# Mutating a minibinder against a bacterial EVE domain-containing protein

Target, the EVE domain-containing protein: MAHYWLMKSEPTSFSIDDLEKRPQQIEPWDGVRNYQARNFLQAMQVNDLAFFYHSSCPNPGIVGIIKIVKPAYTDKTAFDPSHHHYDPKSKADKPQWVCVDVKFTEKFTATLRLDTLKKQPSLTSMCLLQKGNRLSVMPITTEEWNTIIQLVSAQCR

Starting minibinder: QEEEEDFEMSEEEFDEYEKLFLQMAKKRGGKVSRDQYIQFLLAIYRVYQQGAENGEENTYASRRRRRRRIVEAIRRIFAQ

Co-folded model of the target and the binder:
């Protein structure tokens, strides 16, 4: 059974265009420091699909699709004091944080904007749209996935 | 970035819920599917999200209510 996700990144830190330019178009999805988001990363499997979501930017929304190509493993950036994702409370013998590897699959012609997503009655239960949502990694139901794919297709017309 | 808004589940609380979830799966003679585990994770998130949305304080009474709701959600996952 296929599983779907949504993963947020600030495009000034790491954009879908940055991913597209990487060798083999693969990059670790590191820097996740929320326990619930970490637990979702641990539930991912190879070939799961995710929406790439640009957050904290002038035009927030879903910008494309990525694929999980390596399941959860220790996020080494937590141990490097010079890294901006450093966590002094995380120890190498009891690592708290994980990452997955993602591969670029598709960039949408236009951002499917958060404003548009909020107007869809079929998406009212979507984690992203819940008041006070702070998750950067969250599951997406098959119905939610299909609805969003249809919205993207309609934008291209 | 609110430092004072700590309606976050502790690691100890999560470990307790996960232990309960796995014990209930074992009592029913079944393996846990990935879909059931994701439903479990989502159920916990929703209980804590609703508490934060309603302005619940992190009191003994509210923790007991959340635990009760999580137990009910786990039971529903295995009742399918």

All structures and binding outcomes here were predicted by computer, and none was measured.

## 1. E8->D and L42->F

The first candidate carried E8->D and L42->F, and predicted binding worsened. Binder L42, in helix 3, had rested against target P139, and the larger phenylalanine also reached target F40 and C127. Shortening binder loop residue E8 removed its faint contact with target Y35. The contacts did not explain the decline. The starting design remained the template, meaning the best design so far.

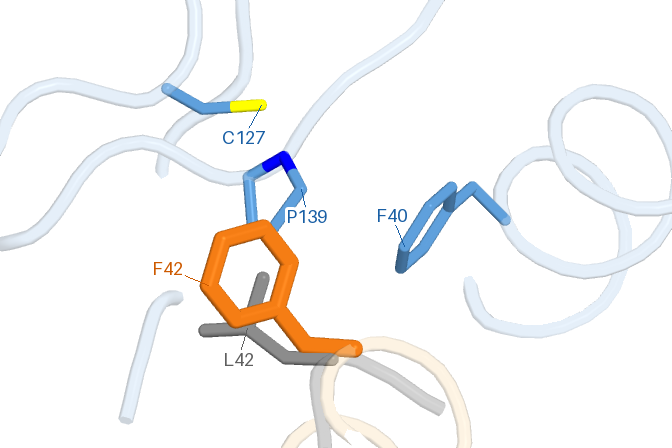
L42->F beside target F40, C127 and P139, with the old side chain gray, the new one orange and target residues blue. These views use one predicted model apiece and draw its polar contacts as dashes; a bond that most other predictions lack is treated as absent in the text.

## 2. E11->Q and R34->E

The computed verdict on E11->Q with R34->E was greatly reduced binding. Binder R34, in helix 3, had formed a salt bridge with target D48, hydrogen-bonded to target H3 and the A43 backbone, and leaned against target Q45. Glutamate kept only a contact with H3, and its negative charge probably suited the acidic D48 poorly. In helix 2, binder Q11 traded contact with target Y35 for a hydrogen bond to target R38. Both mutations were discarded.

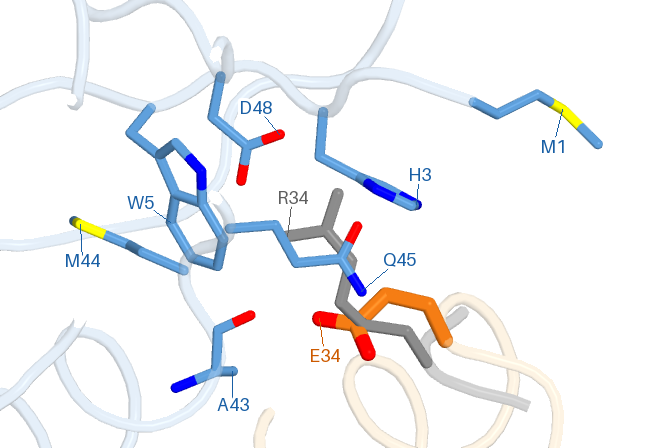
R34->E among target H3, A43, Q45 and D48.

## 3. Y45->L

Under Y45->L, interaction with the target was predicted to be disfavoured. The binder's helix 3 tyrosine had lain against target Q36 and L135 and hydrogen-bonded to target N133. Leucine met target F40 and L135, but the binder shifted, and its Q49 lost a hydrogen bond to the target K131 backbone. A smaller aliphatic group apparently could not replace the ring and its hydroxyl, so the template kept Y45.

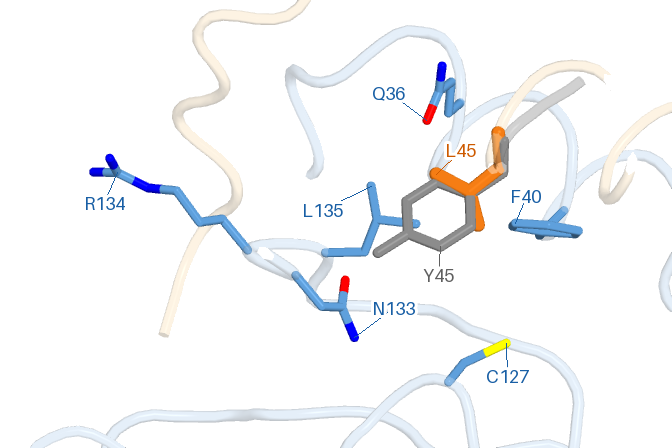
Y45->L beside target Q36, F40, N133 and L135.

## 4. E11->Q and V71->M

Computation for E11->Q with V71->M gave essentially unaltered binding. Binder Q11 again exchanged target Y35 for a hydrogen bond to target R38, while binder E8 picked up contacts with Y35. Binder position 71, in helix 4, had no lasting target contact in either form. The template stayed, and the result pointed to R34->E as the likelier culprit in candidate 2.

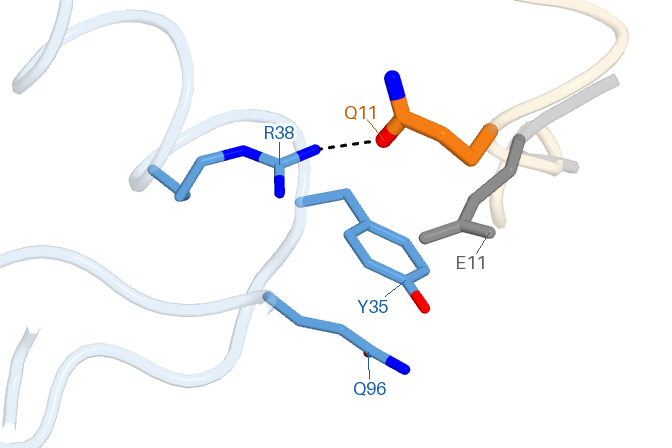
E11->Q near target Y35, R38 and Q96.

## 5. R34->H and Y45->S

Together, R34->H and Y45->S seemed to hurt predicted binding. Binder H34 kept the hydrogen bond to the target A43 backbone, but lost the one to target H3 and the salt bridge to target D48. Binder S45 hydrogen-bonded to target Q36 and touched F40, but no longer reached L135. Lost charge, lost bulk or both could have been responsible. Neither mutation was kept.

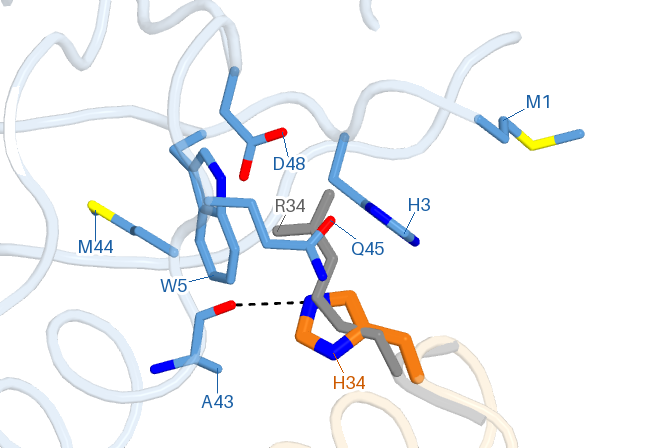
R34->H among target H3, A43, Q45 and D48.

## 6. E8->M and F14->H

With E8->M and F14->H, the modelled interaction roughly kept the strength of the template. Binder F14, in helix 2, had sat against target N39, which histidine only grazed. Binder M8 found no stable partner, although neighbouring M9 settled against target Q36. The phenyl ring thus appeared dispensable, but the template did not change.

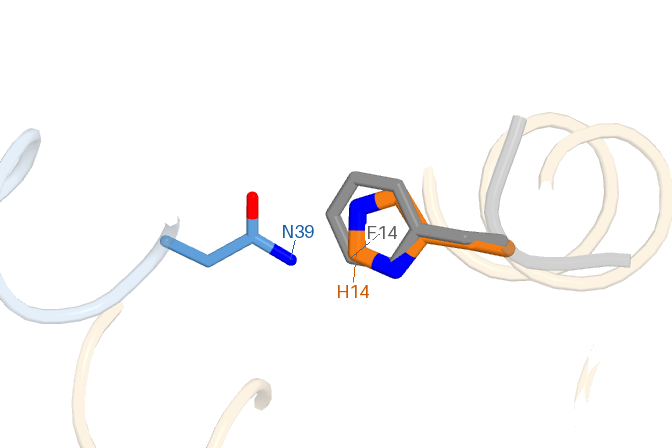
F14->H next to target N39.

## 7. D6->E and Y45->W

The consequence of D6->E with Y45->W was that predicted binding improved. Binder W45 gave up tyrosine's hydrogen bond to target N133, but spread across target Q36, C127, Q130, N133 and L135, and its backbone hydrogen-bonded to Q36. Binder position 6, in helix 1, had no persistent contact before or after. The broader ring was therefore the likely cause, though it was not tested alone. Both mutations entered the template.

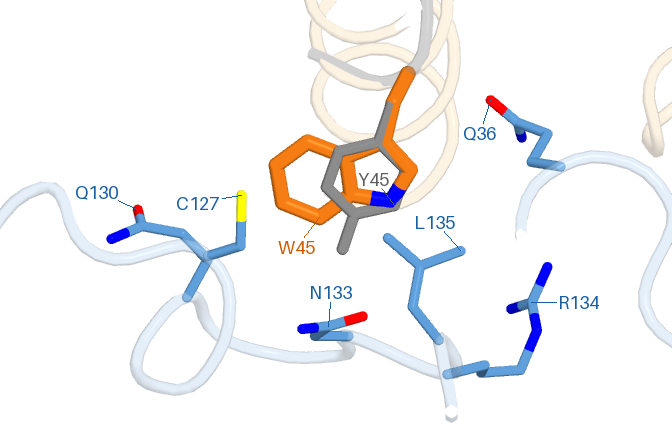
Y45->W among target Q36, C127, Q130, N133 and L135.

## 8. R34->L, D35->F and L41->M

The verdict on R34->L, D35->F and L41->M, all in helix 3, was sharply reduced predicted binding. Binder L34 still touched target H3, A43 and Q45, but its nonpolar side chain made none of arginine's polar bonds. Binder F35 merely brushed target H3, and M41 kept leucine's partners, target N39 and F40. Binder W45 also lost its backbone hydrogen bond. New contacts elsewhere, including a salt bridge from binder E5 to target R134, evidently did not compensate, and the template stood.

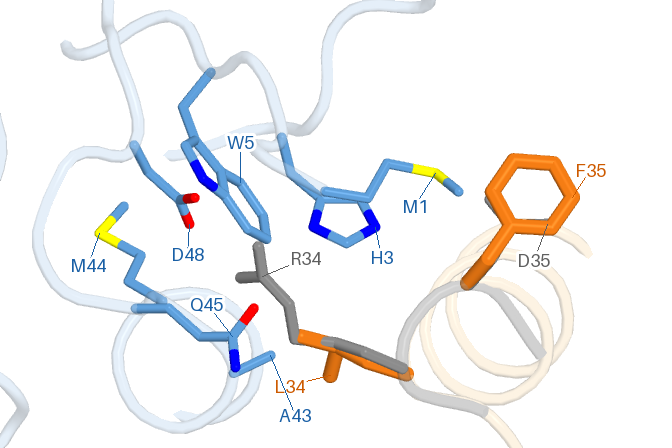
R34->L and D35->F near target M1, H3, A43, Q45 and D48.

## 9. I38->V and L41->V

Under I38->V and L41->V, the modelled interaction was strongly disfavoured. Binder I38, in helix 3, had nestled against target H3, W5 and P139, whereas valine met F40 and P139. Binder V41 retained target N39 and F40 and added Q36, while binder W45 lost its backbone hydrogen bond. Trimming two hydrophobic side chains probably loosened the helix's fit. The candidate was dropped.

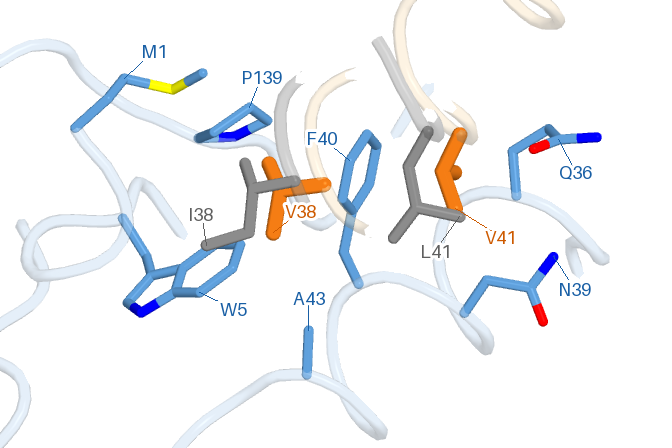
I38->V and L41->V beside target W5, Q36, N39, F40 and P139.

## 10. E18->K

Tighter binding was computed for E18->K. Neither side chain at this helix 2 position held a steady contact with the target, but binder E11 gained a salt bridge to target R38. Reversing a nearby charge may have favoured that pairing, although direct contacts at position 18 did not explain the gain. K18 joined the template.

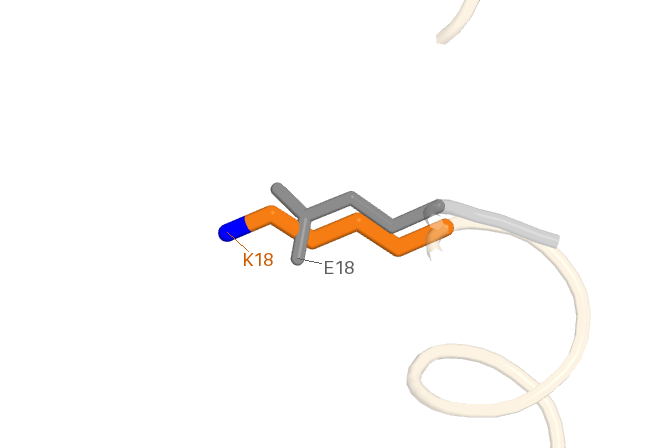
E18->K, with no target residue close enough to be drawn.

## 11. R34->Q, Q49->N and E53->Q

In the prediction, R34->Q, Q49->N and E53->Q appeared to hurt binding. Binder Q34 preserved most of arginine's contacts, but a hydrogen bond to target D48 replaced the salt bridge. Further along helix 3, binder N49 kept the hydrogen bond to the target K131 backbone, and binder Q53 bonded to it too. The missing charge at position 34 was a plausible cause, though not isolated. The template was retained.

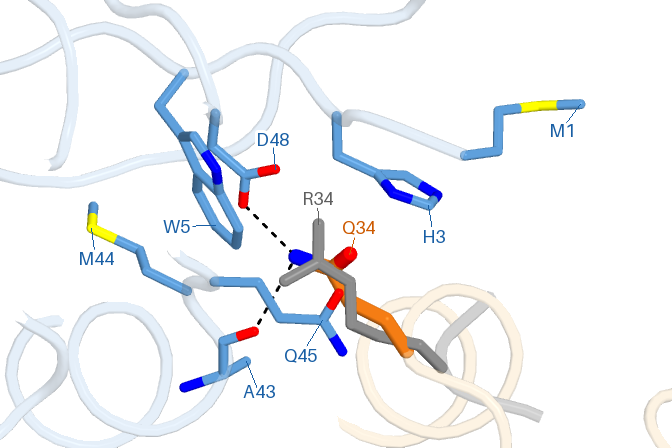
R34->Q among target H3, A43, Q45 and D48.

## 12. M9->L and A52->R

The interaction predicted for M9->L with A52->R was about as strong as the template's. Binder loop residue M9 had skimmed target Y35, Q36 and N39, while leucine made firmer contact with Q36. Binder position 52, in helix 3, engaged nothing consistently as either alanine or arginine. This candidate did not replace the template.

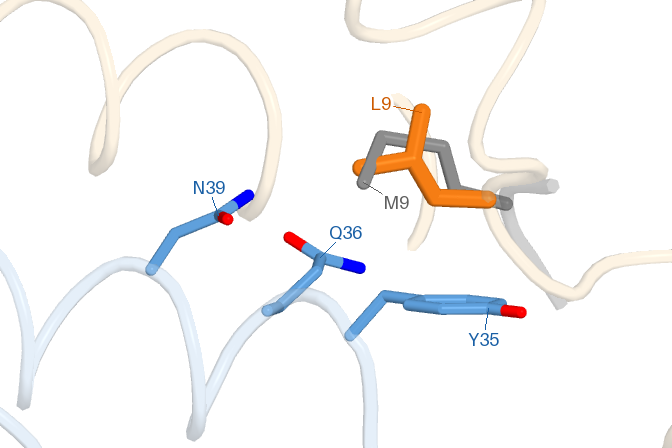
M9->L near target Y35, Q36 and N39.

## 13. R34->E

When R34->E was made alone, predicted binding worsened. Binder E34 touched target H3 and hydrogen-bonded to target Q45, but arginine's bonds to target H3, A43 and D48 were gone. This isolated the cost of the mutation and supported the inference that the site preferred a long, positive hydrogen-bond donor. R34 stayed.

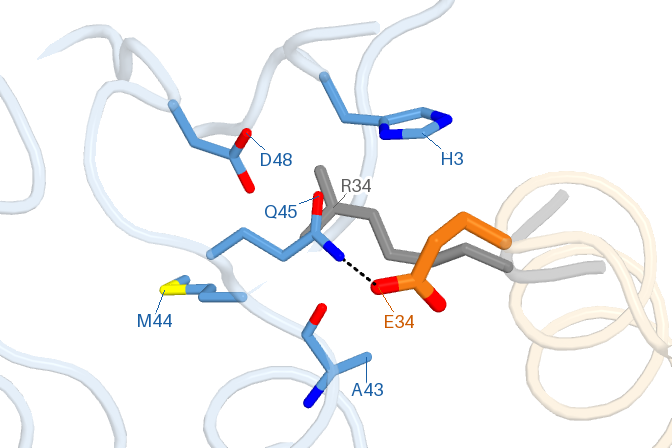
R34->E beside target H3, A43, Q45 and D48.

## 14. M9->L, F14->S and A52->R

The computed verdict on M9->L, F14->S and A52->R was improved binding. Binder L9 lay against target Y35 and Q36, binder S14 hydrogen-bonded to target N39, and binder R52 met target R134 despite their like charges. Binder K18 now hydrogen-bonded to target N39 and Q42, though close to the positive target R38.

Only F14->S distinguished this candidate from candidate 12, so serine made the difference in this background, perhaps by offering N39 a polar partner and leaving room for K18. All three mutations were carried forward.

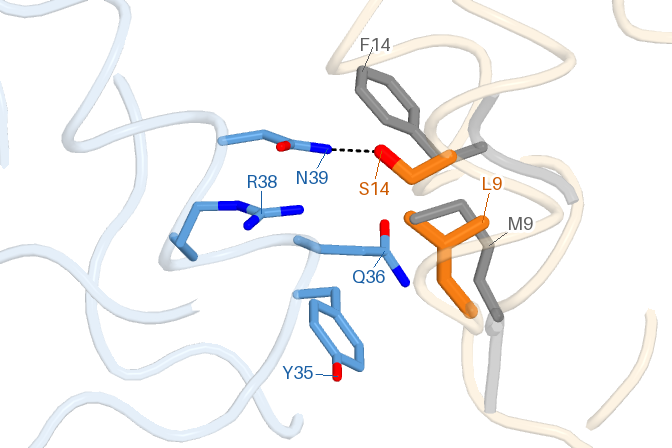
M9->L and F14->S near target Y35, Q36, R38 and N39.

## 15. K18->R and D35->E

Under K18->R and D35->E, the predicted interaction was largely unaffected. Binder R18 lost lysine's hydrogen bonds to target N39 and Q42, but also escaped the like charge of target R38. The longer binder E35 hydrogen-bonded to target H3, while binder Y37 lost touch with target A43. Gains and losses may have cancelled, and the template remained.

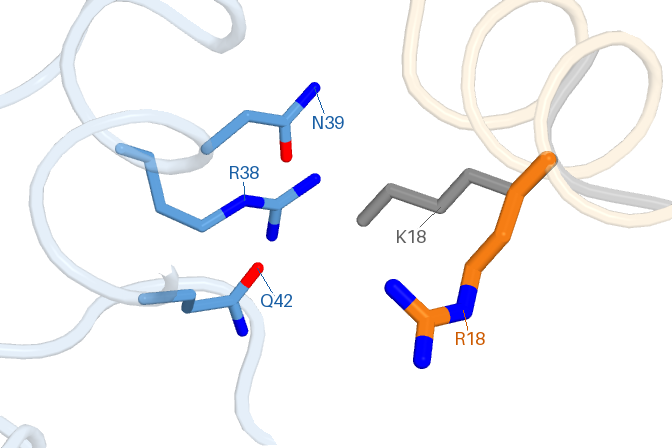
K18->R near target R38, N39 and Q42.

## 16. E11->D

Binding computed for E11->D was essentially unaltered. The shorter binder side chain stayed against target Y35 and exchanged a hydrogen bond to target Q96 for a salt bridge with target R38, apparently an even trade. The template kept E11.

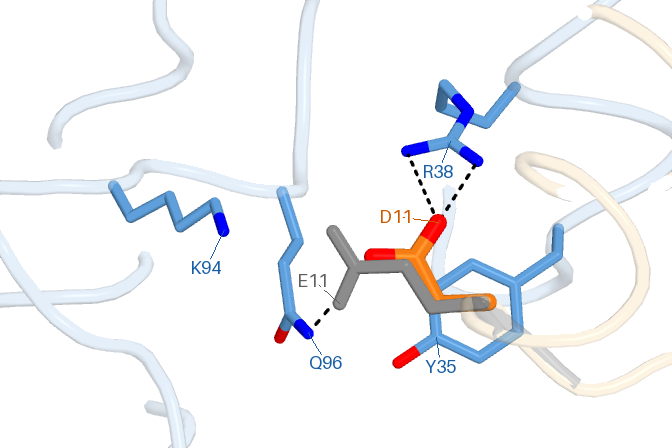
E11->D among target Y35, R38, K94 and Q96.

## The final design and what the predictions favour

Candidate 14 was the best overall, with far better predicted binding than the start and a confidently modelled interface. It carried D6->E, M9->L, F14->S, E18->K, Y45->W and A52->R.

Final sequence: QEEEEEFELSEEESDEYKKLFLQMAKKRGGKVSRDQYIQFLLAIWRVYQQGRENGEENTYASRRRRRRRIVEAIRRIFAQ

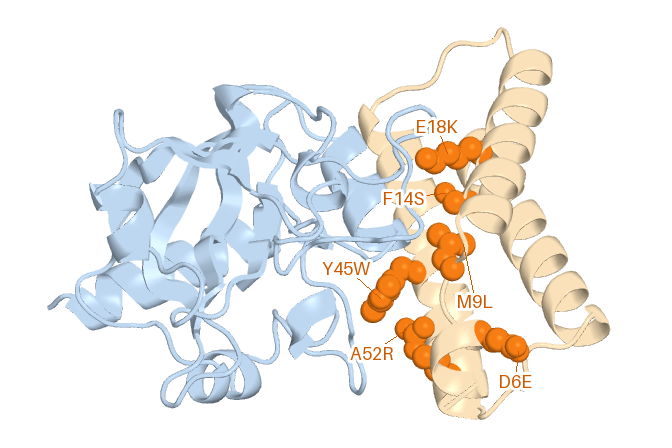
The whole final complex, with the target pale blue, the binder pale orange and side chains that differ from the start as orange spheres.

The predictions favoured an interface carried by binder helix 3: arginine at 34 to pair with target D48, full-sized hydrophobic residues at 38 and 41 against target W5, F40 and P139, and a broad aromatic ring at 45 against target Q36, C127 and L135. In binder helix 2, they favoured lysine at 18 and, alongside L9 and R52, a small polar serine at 14, both facing target N39. Binder position 11 tolerated similar polar residues.

They argued against replacing binder R34, putting smaller residues at 45, or shortening 38 and 41 together. Extra contacts alone, as with binder F42 alongside D8, did not ensure stronger predicted binding.